User: The target is a bacterial acylphosphatase: MQSNESRRCSVSDARLHAVVHGVVQGVNFRYFTVRLAQRLNLTGWVRNLGYDKVETVAEGPRDALNAFLEELRIGPSSARVTRVDVEWQKPTHEFSDFRVTYEEW

The starting nanobody, numbered sequentially along its chain, is: EVQLVESGGGLVQPGRSLTLSCAASGFSVSTYLMGWYRQAPGKQRELVAAIFRRTTYYADSVKGRFTISRDNAKNSIYLQMNSLRPEDTALYYCAADNLDKPGEEYWGQGTQVTVSS

Co-folded model of the target and the binder:
């Protein structure tokens, strides 16, 4: 018997924390990030941070996260990315999907 | 009207090669995230390879053996599959996603690849 969620975890999984700087708000950056992550089967979240940043946490295979990160350095067509701060972390496997989140406490 | 039409599947012996093609119409392959996915019986559909702008991605299980490519003039993508193994047996799908616009996700009908003696 197969389950849709039984294959999200593997030994090659990693966790990426990235903060994208630039003209990155009001340019569909969060939608771009969600769709890219979903097509690469990544889990996590994306949110606006301040007025000039987008923050994301993503988990999945390292190679998929590398592809995800390379596309974040460019962003959607209307964005101007100036810097991406990157931290690799130990995966927690806490996410079941990839969604926009909003800043809270 | 958007269409994705796969071709090139078939029955082959282990160790042989196949080239899959996906012809797109109704949009430009150069502006969409294009990908090859596969689904074997009893397994979840998995990403095999993707191409977006200048970035390519390959699943670990096919890296070094499969190559995705794009021909903008023919508005097509390809999957060159070398050194085929029985575990590559699956229904292979072409997919397209417009990362700038909601609701523009498209899938082909799939082409069967069977690797067996």

Model: All structures and binding effects discussed here are computed predictions, not measurements.

User: The first trial is K101F in CDR3, where Lys101 hydrogen-bonds through its backbone to target Tyr31. What happens?

Model: Predicted affinity is essentially unchanged, so the starting design remains the baseline. Phe101 keeps the same bond, which needs no particular side chain.

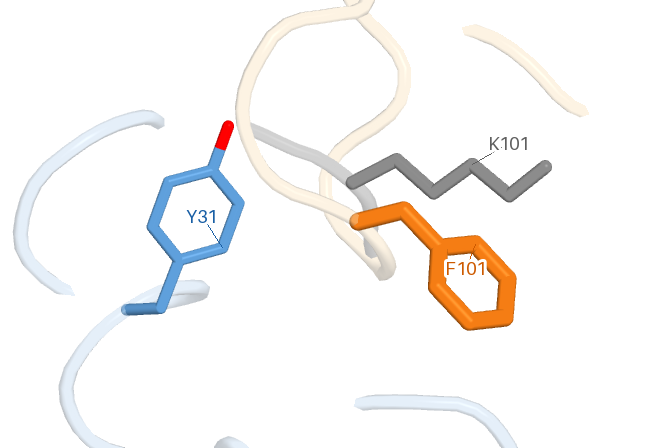
K101F beside target Tyr31, with the old side chain gray, the new one orange and the target blue. Dashes in these pictures mark polar contacts in a single prediction; the text follows the consensus of the predictions, so the two can differ.

User: In CDR3, Asp100 touches target Pro76 and hydrogen-bonds to Ser77, while Pro102 rests on target Tyr31. What about D100W with P102V?

Model: The modelled interface deteriorates, and the pair is dropped. Trp100 lies against target Phe32 and Pro76, while Val102 keeps the Tyr31 contact and adds a backbone bond. Losing the Ser77 bond may be the cost, but neither mutation is isolated.

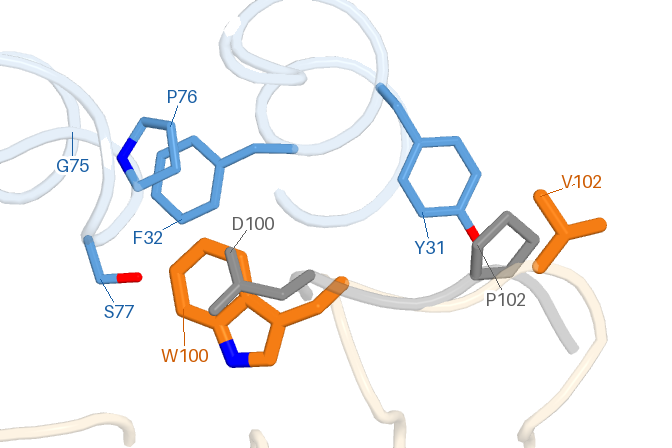
D100W and P102V near target Tyr31, Phe32, Pro76 and Ser77.

User: In CDR2, Thr55 touches target Ala67 and hydrogen-bonds to Glu71, and Tyr57 covers target Leu40, Asp63 and Ala64. How does T55I with Y57R fare?

Model: The pair is predicted to destabilize the complex severely. No reliable binding arrangement emerges, so contacts cannot show which mutation is responsible.

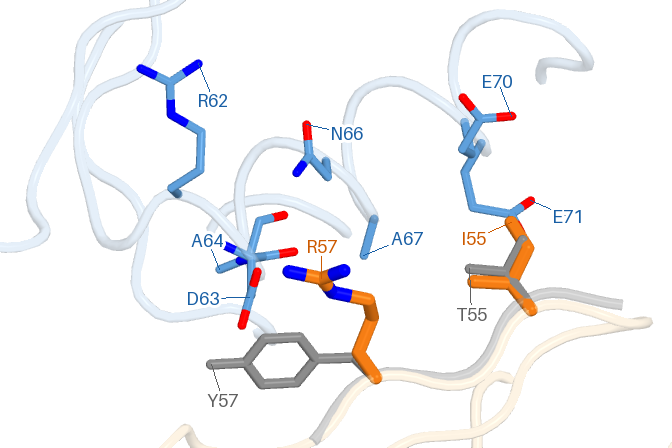
T55I and Y57R laid onto the earlier pose, near target Asp63, Ala64, Ala67 and Glu71.

User: Back at Asp100, beside target Pro76 and Ser77, and Pro102, on target Tyr31, what do D100H and P102K do?

Model: Predicted affinity increases, and this becomes the baseline. His100 meets target Phe32 and Pro76, hydrogen-bonds to the Ser77 backbone, and bonds to Asn28 through its own backbone. Lys102 lies on target Tyr31 and adds a backbone bond to it. The extra polar contacts probably help, though the credit belongs to the pair.

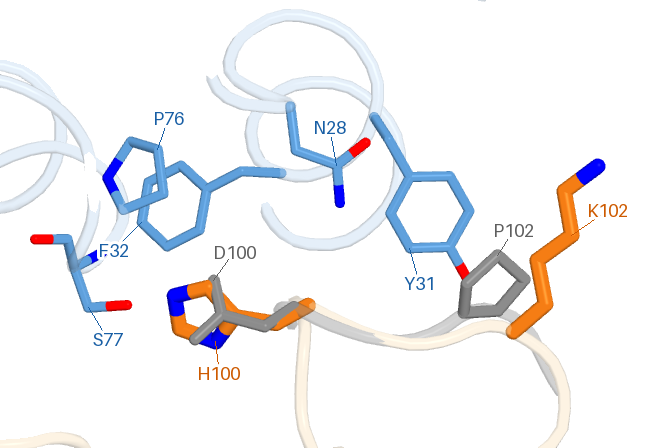
D100H and P102K among target Asn28, Tyr31, Phe32, Pro76 and Ser77.

User: Thr55 sits against the target helix bearing Ala67 and Glu71. What about T55N alone?

Model: Predicted affinity decreases sharply, and the nanobody cannot be placed with confidence. Since asparagine is also polar, the site may need threonine's particular combination of compact shape and hydroxyl. Thr55 stays.

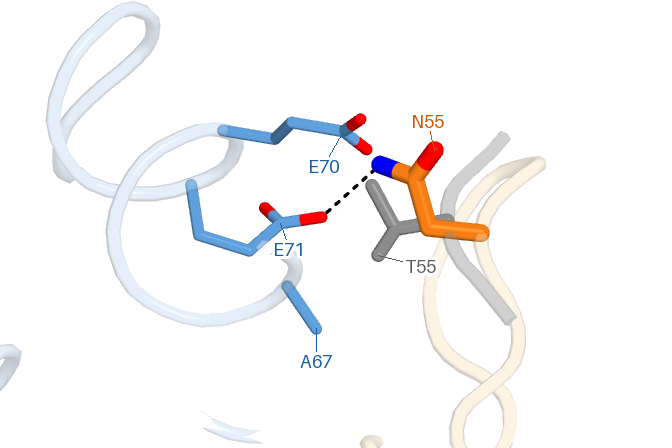
T55N beside target Ala67, Glu70 and Glu71.

User: Leu33 in CDR1 touches target Arg39. What does L33F do?

Model: It is predicted to stabilize the complex greatly and joins the baseline. Phe33 keeps target Arg39 and also reaches Leu36 and Leu40. The larger ring likely covers a hydrophobic patch on this helix that leucine leaves open.

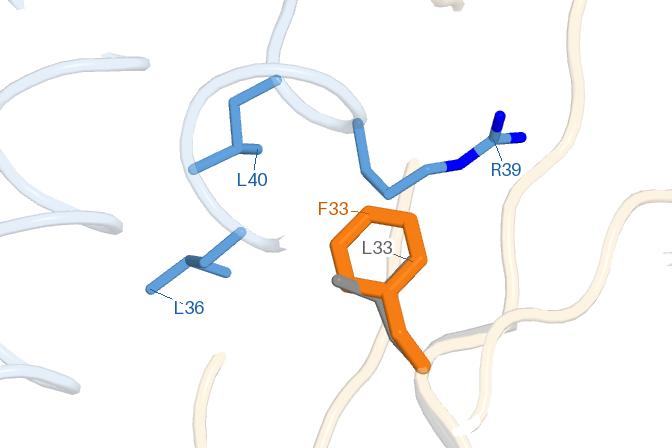
L33F beside target Leu36, Arg39 and Leu40.

User: And Y57R by itself, replacing the ring that lies on target Leu40, Asp63 and Ala64?

Model: The modelled interface deteriorates badly, and the nanobody shifts. Arg57 now touches target Asn41 and bonds to the backbone of Gln38 and Arg39. Binder Phe33 loses the target leucines, and binder Tyr37 loses its bond to the Arg39 backbone. A ring at 57 apparently helps hold the binder's orientation.

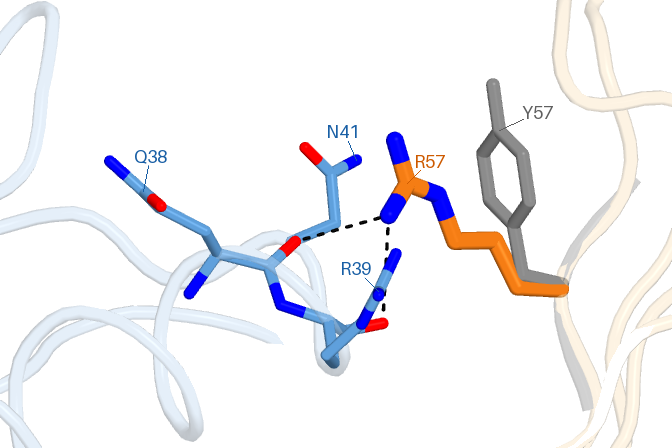
Y57R near target Gln38, Arg39 and Asn41, with the old binder laid onto the new pose.

User: Phe33 spans target Leu36, Arg39 and Leu40. How does F33D compare?

Model: There is a large decrease in predicted affinity. Asp33 gives up that packing and sits near target Glu71, another negative charge, while binder Thr55 loses its hold on Glu71. Lost hydrophobic contact and repulsion probably both contribute.

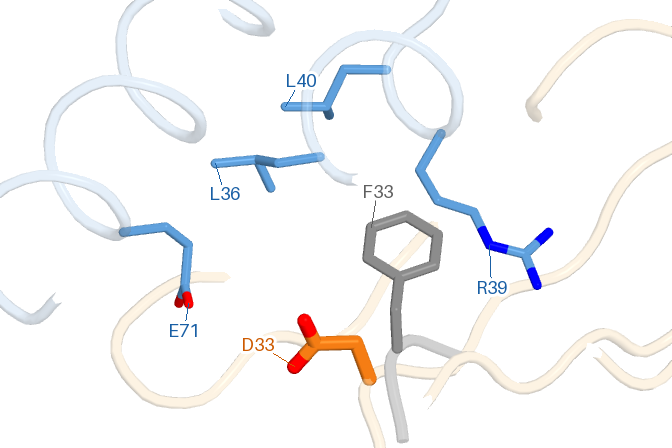
F33D near target Leu36, Arg39, Leu40 and Glu71.

User: Leu99 in CDR3 nestles against target Phe32, Arg35 and Leu36. What about L99W?

Model: This mutation is predicted to destabilize the complex strongly. Trp99 touches the same residues, but binder positions 100 to 102 lose their backbone bonds to target Asn28 and Tyr31. The bulky indole may push the loop out of place.

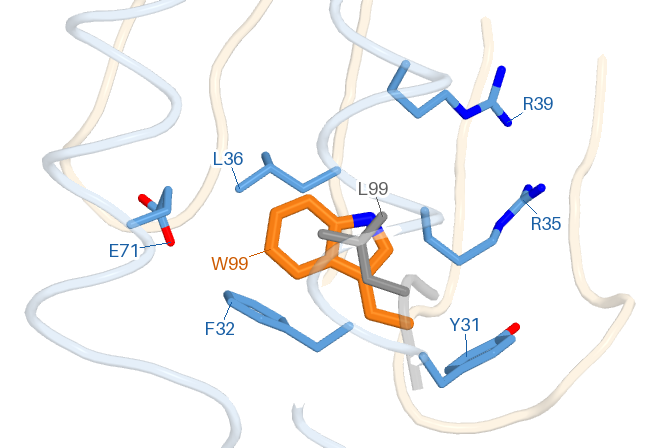
L99W beside target Phe32, Arg35 and Leu36.

User: In the baseline, His100 contacts target Phe32 and Pro76, with a backbone bond to Asn28. What does H100E do?

Model: The modelled interface improves, and Glu100 is carried forward. It retains target Asn28 and Pro76 and hydrogen-bonds to both the backbone and side chain of Ser77. Those bonds seem to outweigh losing the Phe32 contact and the loop's backbone bonds to target Tyr31.

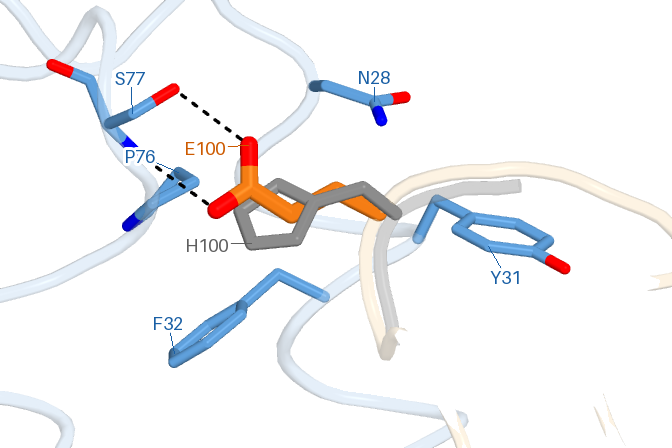
H100E among target Asn28, Tyr31, Phe32, Pro76 and Ser77.

User: With Phe33 on target Leu36, Arg39 and Leu40, and Lys102 on target Tyr31, how does F33Y with K102G fare?

Model: Predicted affinity decreases, so neither is kept. Tyr33 bonds to the target's Arg39 backbone but leaves the leucines, Gly102 only grazes Tyr31, and binder Glu100 loses target Asn28. The hydroxyl may suit the hydrophobic patch poorly, or glycine may loosen the loop; this trial cannot separate the two.

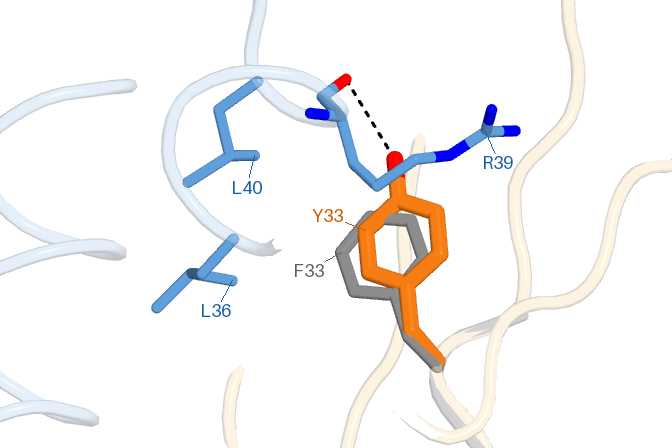
F33Y beside target Leu36, Arg39 and Leu40.

User: What if only Lys102, resting on target Tyr31, changes, as in K102M?

Model: Predicted affinity holds steady, and the baseline stays. Met102 hardly reaches Tyr31, suggesting that this packing contributes little.

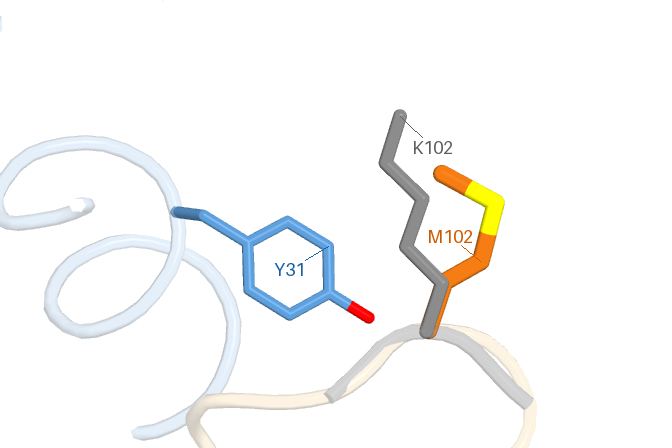
K102M beside target Tyr31.

User: Arg53 in CDR2 forms a salt bridge with target Glu71, touches Ile74 and bonds to the Gly75 backbone. What about R53D?

Model: The charge reversal is predicted to destabilize the complex. Asp53 still touches target Glu71 and Ile74, but the salt bridge and Gly75 bond disappear, and binder Thr55 loses its contact with target Glu70. This acidic stretch likely repels another carboxylate.

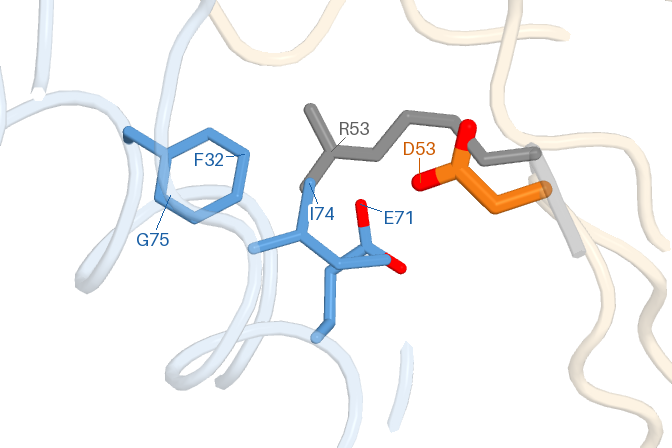
R53D near target Phe32, Glu71, Ile74 and Gly75.

User: Arg53 pairs with target Glu71, while Glu100 holds target Asn28, Pro76 and Ser77. What do R53K and E100A do together?

Model: The modelled interface deteriorates markedly. Lys53 touches target Glu71 and Ile74 without the salt bridge or Gly75 bond, and Ala100 keeps only its backbone bond to target Asn28. Polar losses at both sites plausibly contribute, in unknown shares.

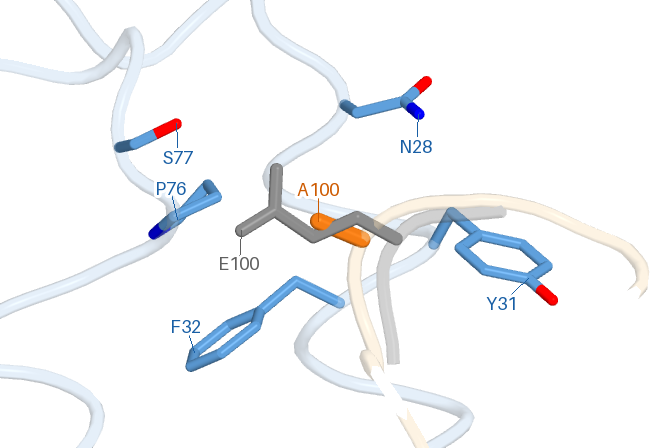
E100A near target Asn28, Pro76 and Ser77.

User: Glu105 in CDR3 makes salt bridges with target Arg35 and Arg39. How does E105Q fare?

Model: Little changes in predicted affinity, and Glu105 stays. Gln105 lies against target Arg35 and hydrogen-bonds to Tyr31. These contacts may compensate, or the salt bridges may be worth little because binder Asp97 already pairs with those arginines.

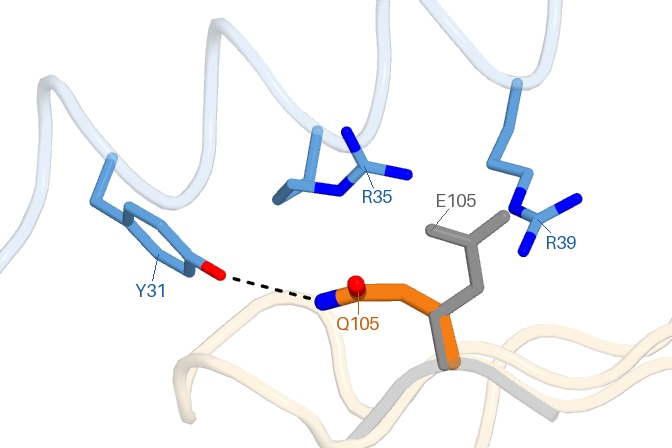
E105Q beside target Tyr31, Arg35 and Arg39.

User: What about Y57F, where Tyr57 covers target Leu40, Asp63 and Ala64?

Model: The modelled interface is about as good as before, leaving the baseline in place. Phe57 makes the same contacts, so the ring appears to matter more than the hydroxyl.

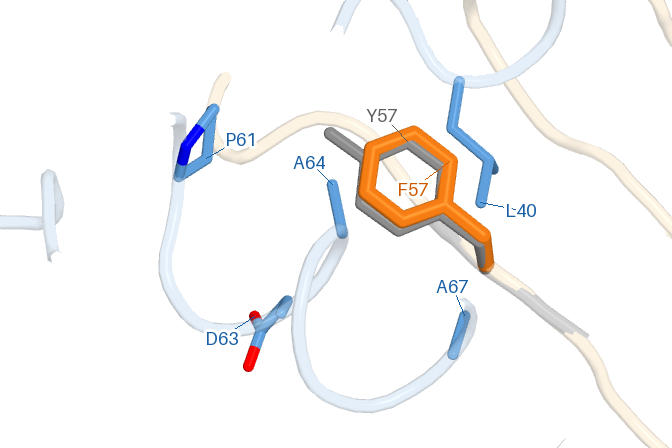
Y57F near target Leu40, Asp63 and Ala64.

User: Lys102 leans on target Tyr31. What happens when K102P restores the starting residue?

Model: Predicted affinity stays level, and Lys102 is retained. Pro102 also rests on Tyr31. This hints that the earlier paired gain comes mainly from position 100, although the surrounding sequence now differs.

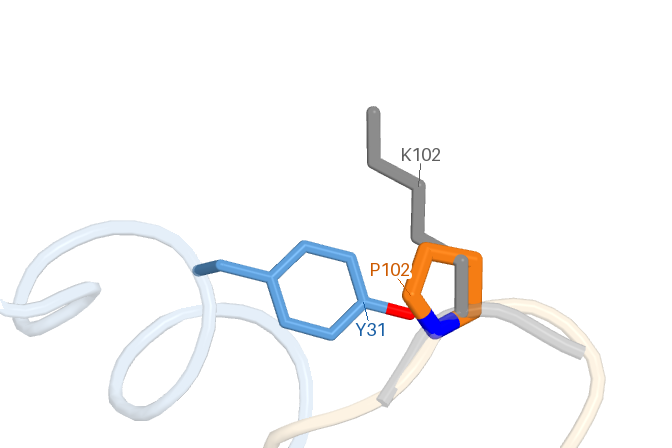
K102P beside target Tyr31.

User: Phe52 in CDR2 contacts target Phe32 and Glu71. What does F52W do?

Model: It is predicted to destabilize the complex. Trp52 reaches target Leu36, Leu40 and Ala67 and hydrogen-bonds to Glu71, but leaves Phe32, while binder Thr55 loses packing against target Glu70 and Glu71. The larger ring may crowd its neighbour enough to outweigh the new contacts.

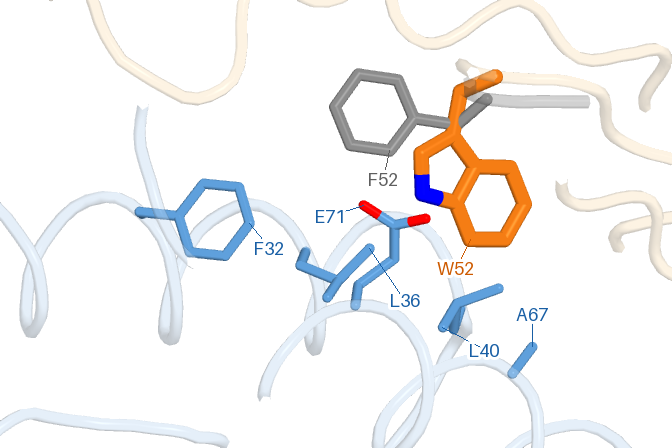
F52W among target Phe32, Leu36, Leu40, Ala67 and Glu71.

User: And L99P, given Leu99's place against target Phe32, Arg35 and Leu36?

Model: Predicted affinity decreases. Pro99 retains only target Phe32, and binder Glu105 loses its salt bridge to target Arg35. Proline is probably too short and rigid to fill leucine's place.

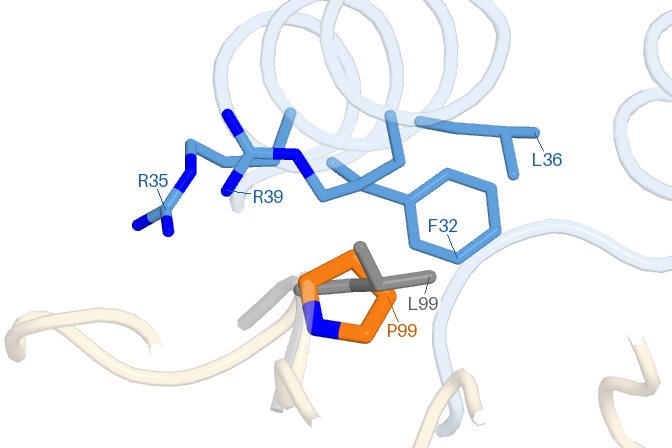
L99P near target Phe32, Arg35, Leu36 and Arg39.

User: Which design is best overall?

Model: The baseline carrying L33F, D100E and P102K relative to the start has far higher predicted affinity than the starting nanobody and a confidently modelled interface. Its sequence is: EVQLVESGGGLVQPGRSLTLSCAASGFSVSTYFMGWYRQAPGKQRELVAAIFRRTTYYADSVKGRFTISRDNAKNSIYLQMNSLRPEDTALYYCAADNLEKKGEEYWGQGTQVTVSS

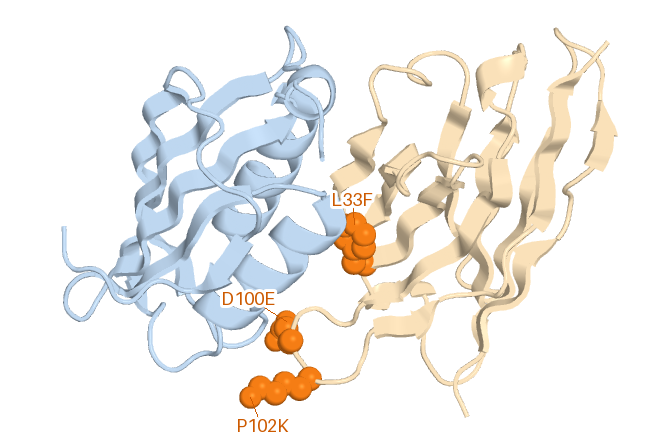
The final complex, with the target pale blue, the binder pale orange and side chains that differ from the start as orange spheres.

User: What does this target want from a binder?

Model: The predictions favor closely fitted hydrophobic side chains along the target helix bearing Phe32, Leu36 and Leu40. On the binder, that means phenylalanine at 33 and 52, leucine at 99, and tyrosine or phenylalanine at 57.

Around that core they favor specific polar partners: Arg53 and Thr55 for the acidic stretch at target Glu70 and Glu71, and Glu100 for target Ser77. Binder Asp97 pairs with target Arg35 and Arg39, though no trial tests it. Binder positions 101, 102 and 105 tolerate the single mutations tried.

The predictions argue against aspartate at 33 or 53, near target Glu71, and against tryptophan at 52 or 99, proline at 99, arginine at 57 and replacing Thr55. A larger side chain appears to help when it reaches uncovered surface without disturbing its neighbours.